Mutating an antibody against a DUF4222 protein

A lone cysteine sits in a loop of the target, a DUF4222 domain-containing protein from Xanthomonadaceae. The site around it takes in strands, further loops and part of a helix, and the binder facing it was an antibody Fv. All structures and outcomes described here were computed, and none was measured.

Target: MSESDIQPGWIYRTSNNQERLVLGWDRDGRVVYTSKGRDDATPFQNCHVRITGKKFAQRAIGKVRFIEDLKPYIIANKATTVVRR

Starting antibody: VH: QVQLVQSGAEVKKPGASVKVSCKASGYTLTDFPMHWVRQAPGQGLEWMGRIKPKDGDTKYAPRLQDRVTMTRDTSTSTVYMELSSLRSEDTAVYYCARDSGEIPPAYWGQGTTVTVSS VL: DVVMTQSPLSLPVTLGQPASISCKSSQSLLDSGGDNYLHWFQQRPGQSPRRLIYKVDELLSGVPDRFSGSGSGTDFTLKISRVEAEDVGVYYCMQSYQDPYTFGQGTRLEIK

Computed backbone of the complex, before any changes:
Amino acid sequence: MSESDIQPGWIYRTSNNQERLVLGWDRDGRVVYTSKGRDDATPFQNCHVRITGKKFAQRAIGKVRFIEDLKPYIIANKATTVVRR
Amino acid sequence: QVQLVQSGAEVKKPGASVKVSCKASGYTLTDFPMHWVRQAPGQGLEWMGRIKPKDGDTKYAPRLQDRVTMTRDTSTSTVYMELSSLRSEDTAVYYCARDSGEIPPAYWGQGTTVTVSS
Amino acid sequence: DVVMTQSPLSLPVTLGQPASISCKSSQSLLDSGGDNYLHWFQQRPGQSPRRLIYKVDELLSGVPDRFSGSGSGTDFTLKISRVEAEDVGVYYCMQSYQDPYTFGQGTRLEIK
């Protein structure tokens, strides 16, 4: 996918079958995401990760679903400084 | 916030056993695997194994598998690591560390010093 | 077991100057999906280890932007663009490609 296609609130599947919820961008324009844990009792409550938009787009192979209320996930992953475009 | 609080320092003689506890708070214990990593004085880190607290499933480093046992008590949100037949080379700081799925151990306990001396 | 070899083992650095740490694995850490299962940890004096970098170059929460990672397959590098006093400590690479998880020997970073 293209970097311009990355949207906060979407869960993307990677080629390694990981699911990544996009929370927004950091001050330097990196994508901020949280991932689904291996044993899914509480998915998307891991710490957040900052990745270049290029690498994120290279790894993402499809959309899974959209999360309409992203605020609980931003709080749970301590990502309160993210920017949404 | 996630916290891992370990039991206090221990002094043991060769041939004894030690059981170190790790109490988890700020999350549900059964949601994530717990790893144990040790560090001998002046040395690097050695992965000992991990437990999945949901069902008690364990995987141990081959070097230690005959001497290490990991258990959990979900009612107290606590995991345990027991090392038997202690040797002087088992003198180390022992850490519990929580896995976050594909993210390597993200949260670490404060460490427990185990000293094995005659 | 996958052997992780770090160099240098001791790294004295002048404050404000860059630092570079090499990590080499005895086998490829690259999976069929294009991910390298190589991670970096920092241990400050008297503290528990903490995570820095996930899968070569993805920064974990709270890690300053002066830290960066690169590499693929068997050869990996951690860089600090401008060393600060709080960067003193031991840096470990770790592989999670296969069990048992294994660490490099550590690189001790000191201000000279």

Antibody residues carry H: for the heavy chain or L: for the light chain, and target residues have no prefix. Numbering runs sequentially along each chain. Each mutant was made from the current lead, the best design so far, which at first was the starting antibody.

L:D35E lengthened a CDR-L1 aspartate that hydrogen-bonded to N16 and formed a salt bridge with R59. Against the target, the mutant was predicted to perform worse than the current lead. It could not be placed reliably, so its contacts were unknown. Glutamate keeps the charge but adds a methylene, which suggested that the position of the carboxylate mattered.

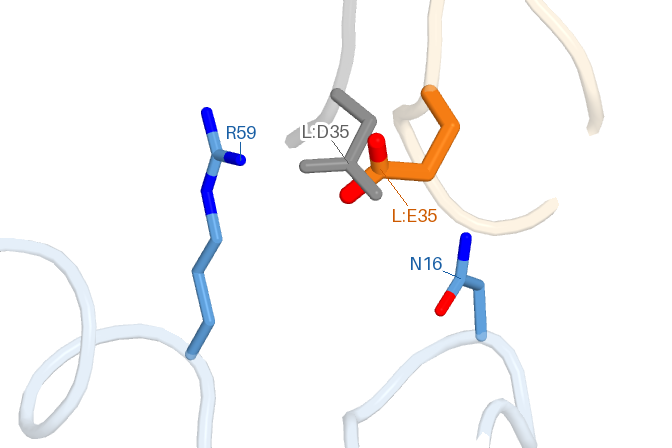
L:D35E beside N16 and R59, with the old side chain gray, the new one orange and target residues blue. In every panel, a dashed line is a polar contact in that particular model; a bond that most other predictions lack is treated as absent in the text.

H:E102R reversed the charge of a CDR-H3 glutamate that only grazed Q18. The predicted interface was far worse than that of the current lead, and no dependable pose emerged. So faint a contact did not explain the loss, but the site is rich in basic residues, including R20, and these may have repelled an arginine.

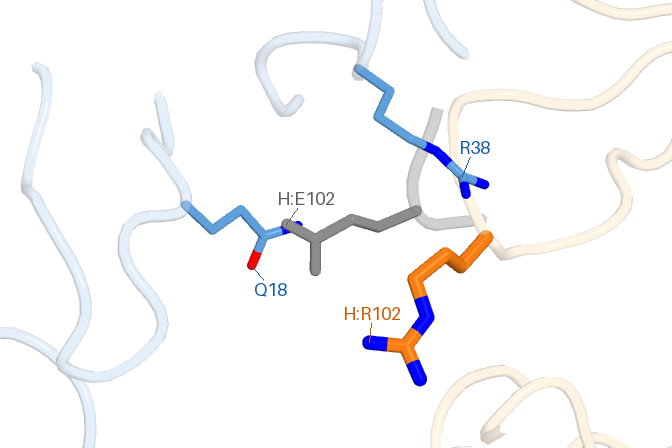
H:E102R laid onto the lead's pose, with Q18 and R38.

L:K55P put proline in place of a CDR-L2 lysine that lay near the like-charged R20 and made a backbone hydrogen bond to the target's K55. The computed verdict was an impaired binder, with an uncertain placement. Proline restricts the backbone, and distorting the loop may have cost more than relieving the repulsion gained.

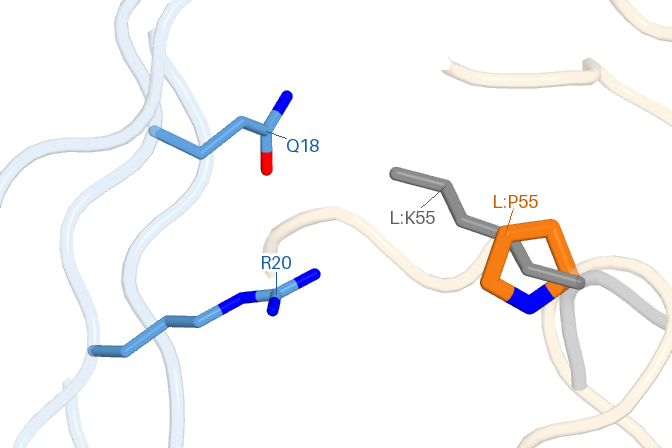
L:K55P with target residues Q18 and R20.

L:E58Y+L:S61H changed two CDR-L2 residues. L:E58 formed salt bridges with R20 and K55, hydrogen-bonded to Y33 and lay against V49, I51 and K55, while L:S61 rested on H48. The mutant was predicted to perform far worse than the current lead, and its pose was unresolved. Removing an acid from between two basic residues was the likeliest cause, although neither mutation was tested alone.

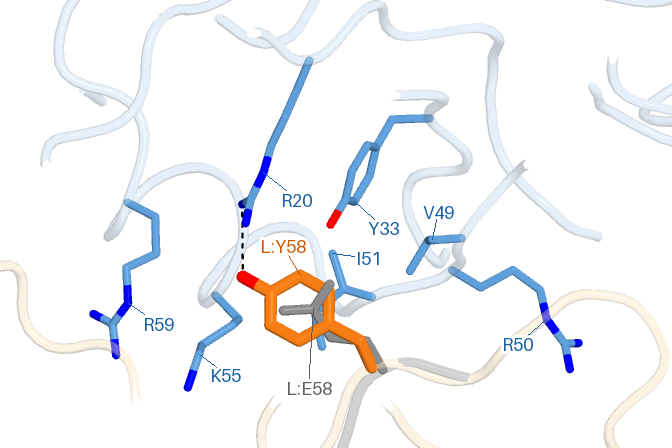
L:E58Y among R20, Y33, V49, I51 and K55.

In L:L59M+L:S61T, the serine against H48 became threonine, and methionine replaced a CDR-L2 leucine that leaned on R50 and hydrogen-bonded to it backbone to backbone. The modelled interface was worse than that of the current lead. No new contacts could be trusted. Either a more flexible side chain or a branched one might have disturbed the fit along this target strand.

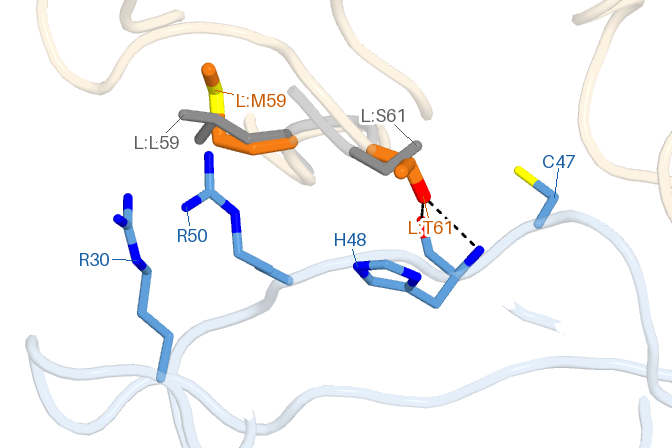
L:L59M+L:S61T with R30, C47, H48 and R50.

L:G33T+L:L59D altered a CDR-L1 glycine that brushed S15, N16 and R59, along with the leucine on R50. The prediction was an impaired binder with no settled pose. An acid beside an arginine can look attractive, but aspartate offers little nonpolar surface to the arginine's long stem. Threonine might equally have strained a turn that relied on glycine's flexibility.

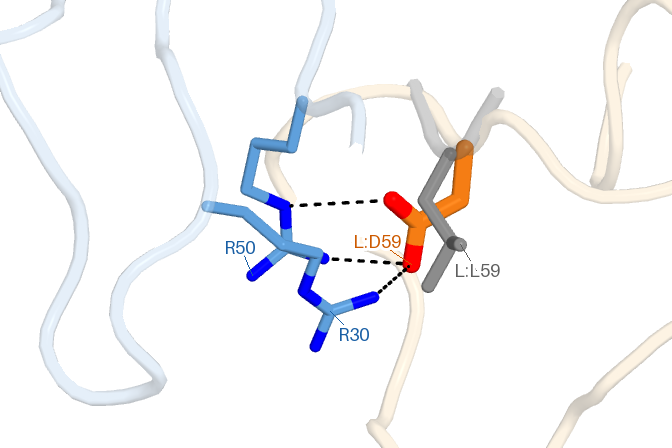
L:L59D beside R30 and R50.

L:Y54S+L:D57R replaced a framework tyrosine that hydrogen-bonded to Q18 and touched V49, and a CDR-L2 aspartate that lay against K55 in a salt bridge. Against the target, the mutant was expected to perform far worse than the current lead. Its position was unclear. Serine cannot reach as far as tyrosine, and arginine would bring positive charge toward a lysine, so both mutations could have contributed.

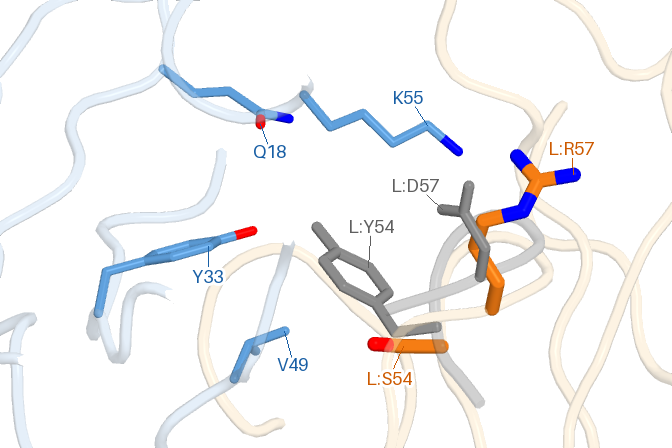
L:Y54S+L:D57R with Q18, Y33, V49 and K55.

L:D35G removed the side chain that engaged N16 and R59. The computed interface was far worse than that of the current lead, with no convincing pose. Glycine can supply neither side-chain interaction, and it may also have loosened the loop.

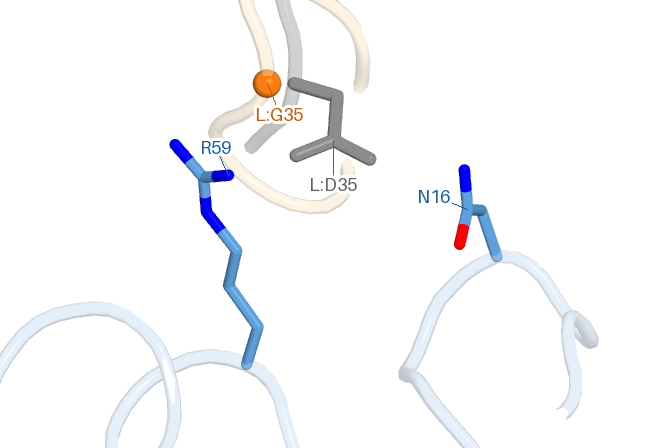
L:D35G with N16 and R59.

L:D35T offered the same two target residues a small, neutral side chain with a hydroxyl. The predicted verdict was a severely impaired binder, again without a reliable placement. Hydrogen-bonding ability alone seemed insufficient. Since glutamate had cost less than glycine or threonine, both charge and length probably counted here.

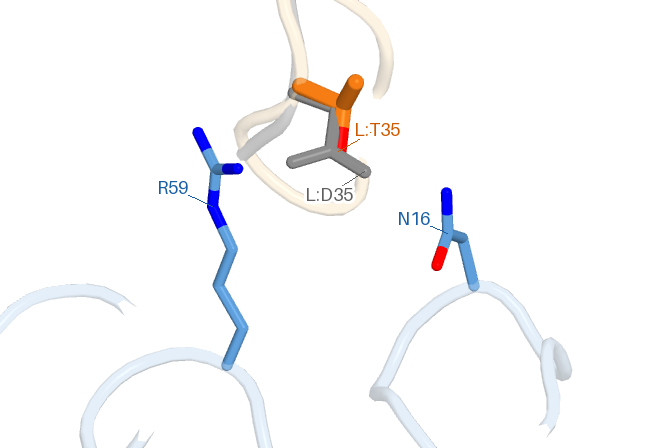
L:D35T with N16 and R59.

L:L60F enlarged a CDR-L2 leucine whose contact was a backbone hydrogen bond to R50. The mutant was predicted to perform better than the current lead, and took its place. The phenylalanine settled against C47, while the bond to R50 no longer appeared. A broad aromatic ring suits cysteine's polarizable sulfur, and the added nonpolar contact may have accounted for the gain.

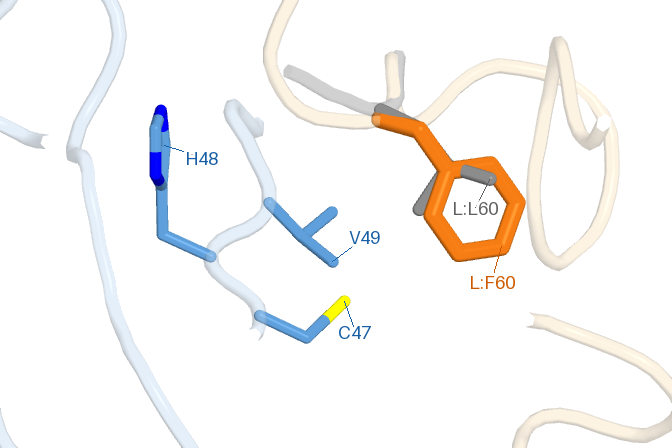
L:L60F beside C47, H48 and V49.

L:K55S+L:L59F exchanged the lysine near R20, whose backbone bonded to the target's K55, and the leucine lying on R50. The predicted interface was far worse than that of the current lead, and the complex was too uncertain to read. The two effects could not be separated, but the ring may have been too bulky beside R50. Once more, removing an apparent charge conflict had not produced a better design.

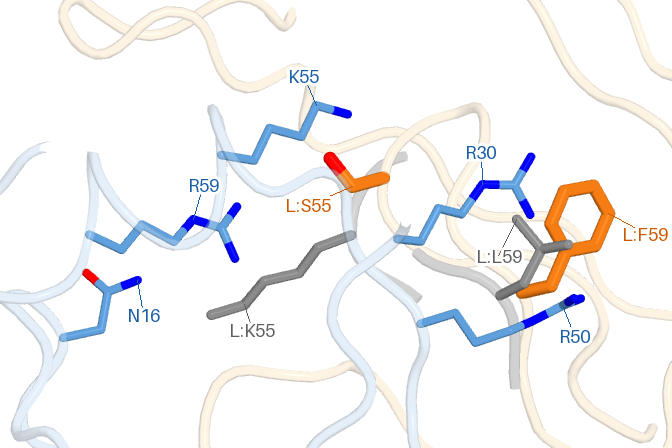
L:K55S+L:L59F with N16, R30, R50, K55 and R59.

H:R98K+H:P105L changed both sides of CDR-H3, where the arginine only skimmed N46 and the proline had no consistent target contact. The computed verdict was a greatly improved binder, and both mutations were carried forward. Neither new residue touched the target consistently. Elsewhere, H:K54 came to rest on D39, L:Y54 left V49, and H:D31 and H:K52 moved near the like-charged D40 and R38, respectively. These contacts did not explain so large a gain, which may have come from a change in the loop's shape or support.

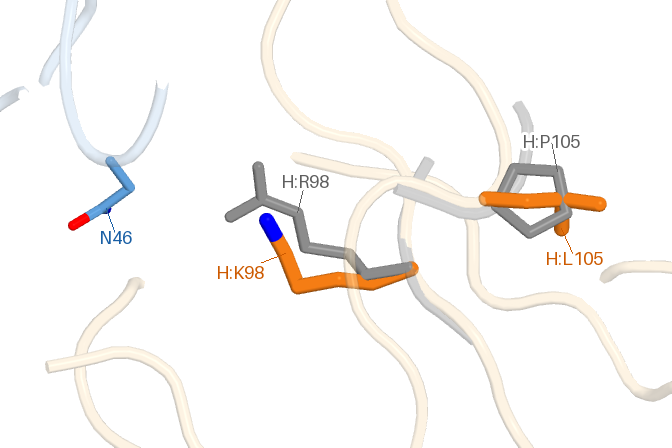
H:R98K+H:P105L with target residue N46.

H:S100G trimmed a CDR-H3 serine that sat against C47. Against the target, the mutant was predicted to perform on par with the current lead, and it was not kept. Glycine hardly reached C47. L:S61 gained a hydrogen bond to H48, while H:D31 drew away from D40 and H:K54 from D39. Either the serine's packing was worth little or these shifts offset its loss.

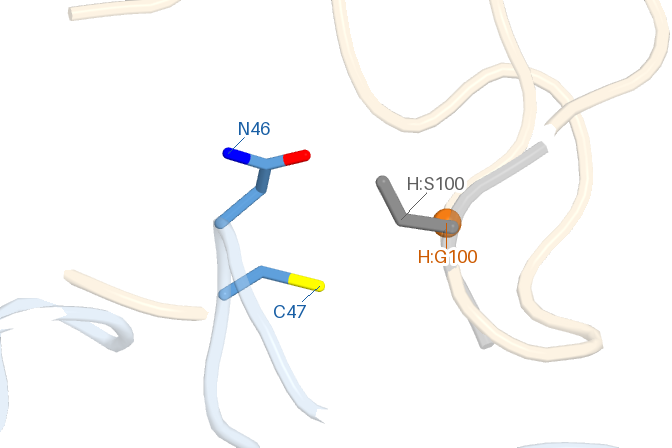
H:S100G beside N46 and C47.

H:G101K+L:E58V replaced a CDR-H3 glycine lightly touching S35, K36 and G37, and the glutamate that now bonded to Y33, lay against I51 and formed a salt bridge with K55. The modelled interface was far worse than that of the current lead, and gave no trustworthy pose. Valine could not make the glutamate's polar contacts, and lysine would add bulk and positive charge near K36. Either might have been enough.

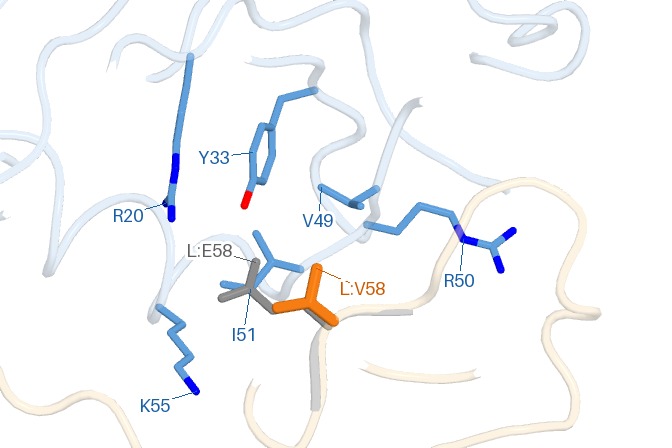
L:E58V among R20, Y33, V49, I51 and K55.

H:D31H+L:S61Y involved both chains. The CDR-H1 aspartate pressed on A41 and the like-charged D40 and hydrogen-bonded to the backbone of A41, while the serine touched H48 and bonded to its backbone. The prediction was an improved binder, which became the current lead. H:H31 lay against T42 and P43, and L:Y61 kept the backbone pairing with H48 while contacting both H48 and K78. H:F32 shifted from D40 to T42, H:S100 bonded to the backbone of N46, and H:E102 bonded to S35. H:K52 and H:K54 moved away from R38 and D39. Reduced repulsion and the tyrosine's wider reach were both plausible reasons, and neither mutation could be credited alone.

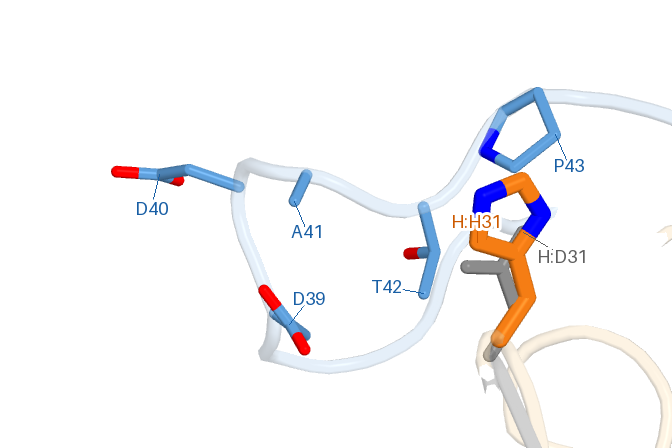
H:D31H with D39, D40, A41, T42 and P43.

H:T28S took a methyl group from a CDR-H1 threonine in marginal contact with Q45. The mutant was expected to perform about as well as the current lead, which stayed unchanged. Serine made no lasting contact, although H:K54 gained a salt bridge with D39. The position seemed too peripheral for so small a change to matter.

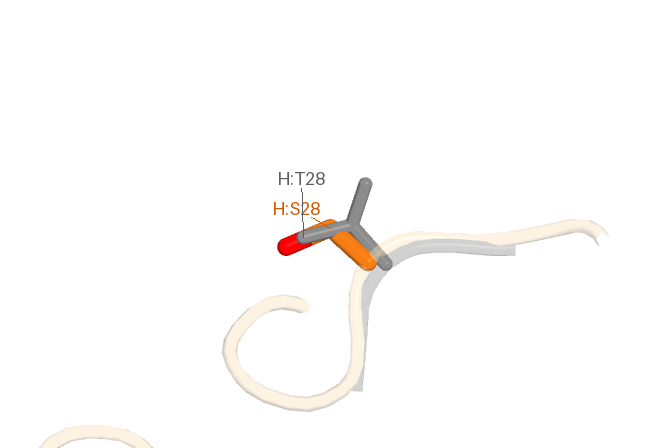
H:T28S, with no target residue near enough to be drawn.

L:D35F+L:F60L put a ring in place of the aspartate bonded to N16 and R59, and restored leucine at L:F60, which by now only brushed H48, V49 and R50. The computed interface was far worse than that of the current lead. L:F35 lay against T14, N16 and R59 without the old polar bonds, and L:L60 regained its backbone bond to R50. Among other shifts, L:G33 gained a backbone bond to S15, but L:D31 lost its bond to N16 and L:G34 its bond to R59. Disruption of this CDR-L1 network fitted the earlier L:D35 results, though the reversion may have added to the loss.

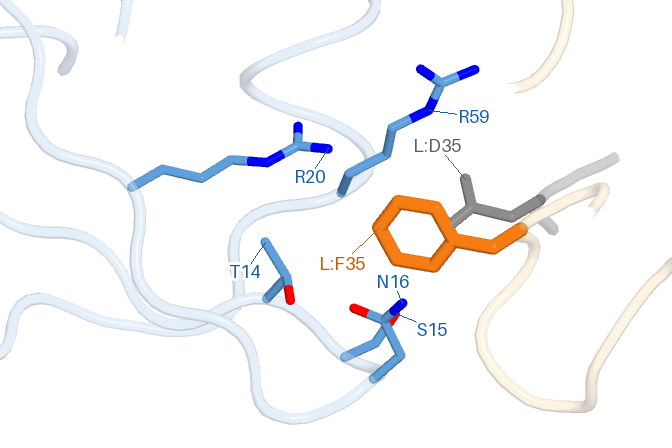
L:D35F with T14, S15, N16, R20 and R59.

H:H31G removed the histidine ring resting on T42 and P43. The predicted verdict was an equivalent binder, so the current lead was retained. Glycine made only glancing contact with D39 and D40, and H:F32 lost its packing on T42. The histidine thus appeared dispensable, suggesting that the earlier gain came from removing the aspartate, from L:S61Y, or from both.

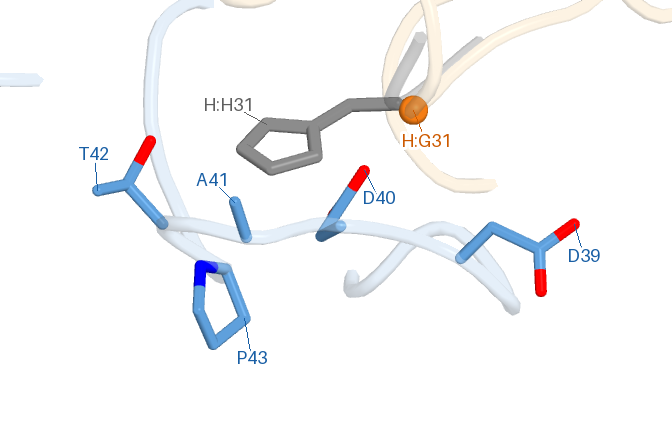
H:H31G with D39, D40, A41, T42 and P43.

The best design overall was H:D31H+H:R98K+H:P105L+L:L60F+L:S61Y. It was predicted to be a far better binder than the starting antibody, and its interface was modelled with confidence.

Final antibody: VH: QVQLVQSGAEVKKPGASVKVSCKASGYTLTHFPMHWVRQAPGQGLEWMGRIKPKDGDTKYAPRLQDRVTMTRDTSTSTVYMELSSLRSEDTAVYYCAKDSGEIPLAYWGQGTTVTVSS VL: DVVMTQSPLSLPVTLGQPASISCKSSQSLLDSGGDNYLHWFQQRPGQSPRRLIYKVDELFYGVPDRFSGSGSGTDFTLKISRVEAEDVGVYYCMQSYQDPYTFGQGTRLEIK

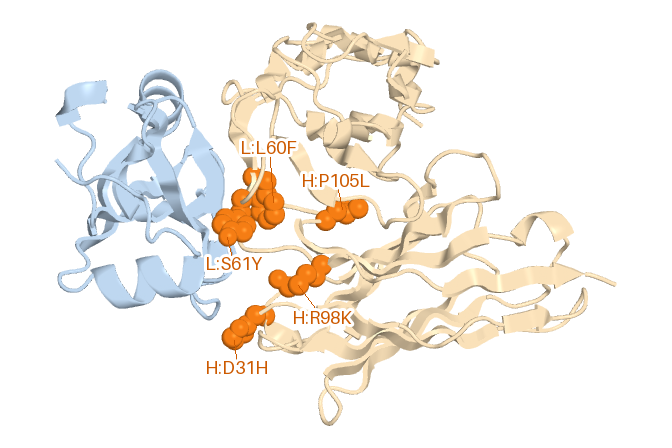
The whole final complex, with the target pale blue, the antibody pale orange and the side chains that differ from the start as orange spheres.

The predictions favor a binder that meets this target's basic residues with well-placed acids. The clearest case was aspartate at L:35, serving N16 and R59, where a longer acid, a hydroxyl and glycine all fared worse. They also favor glutamate over arginine at H:102, which in the final model paired with R20 and bonded to S35. Keeping L:D57 and L:E58 against K55, and L:L59 along R50, is favored too, although that evidence came from double mutants.

Around this core, the predictions favor aromatic residues near C47 and H48, with phenylalanine at L:60 supported on its own and tyrosine at L:61 as part of a pair. They favor H:K98 and H:L105 together in CDR-H3, despite their lack of steady contact. There was room for histidine or glycine at H:31, threonine or serine at H:28, and serine or glycine at H:100. They argue against putting proline at L:55, giving up the light chain's contacting carboxylates, or adding positive charge opposite the target's arginines and lysines.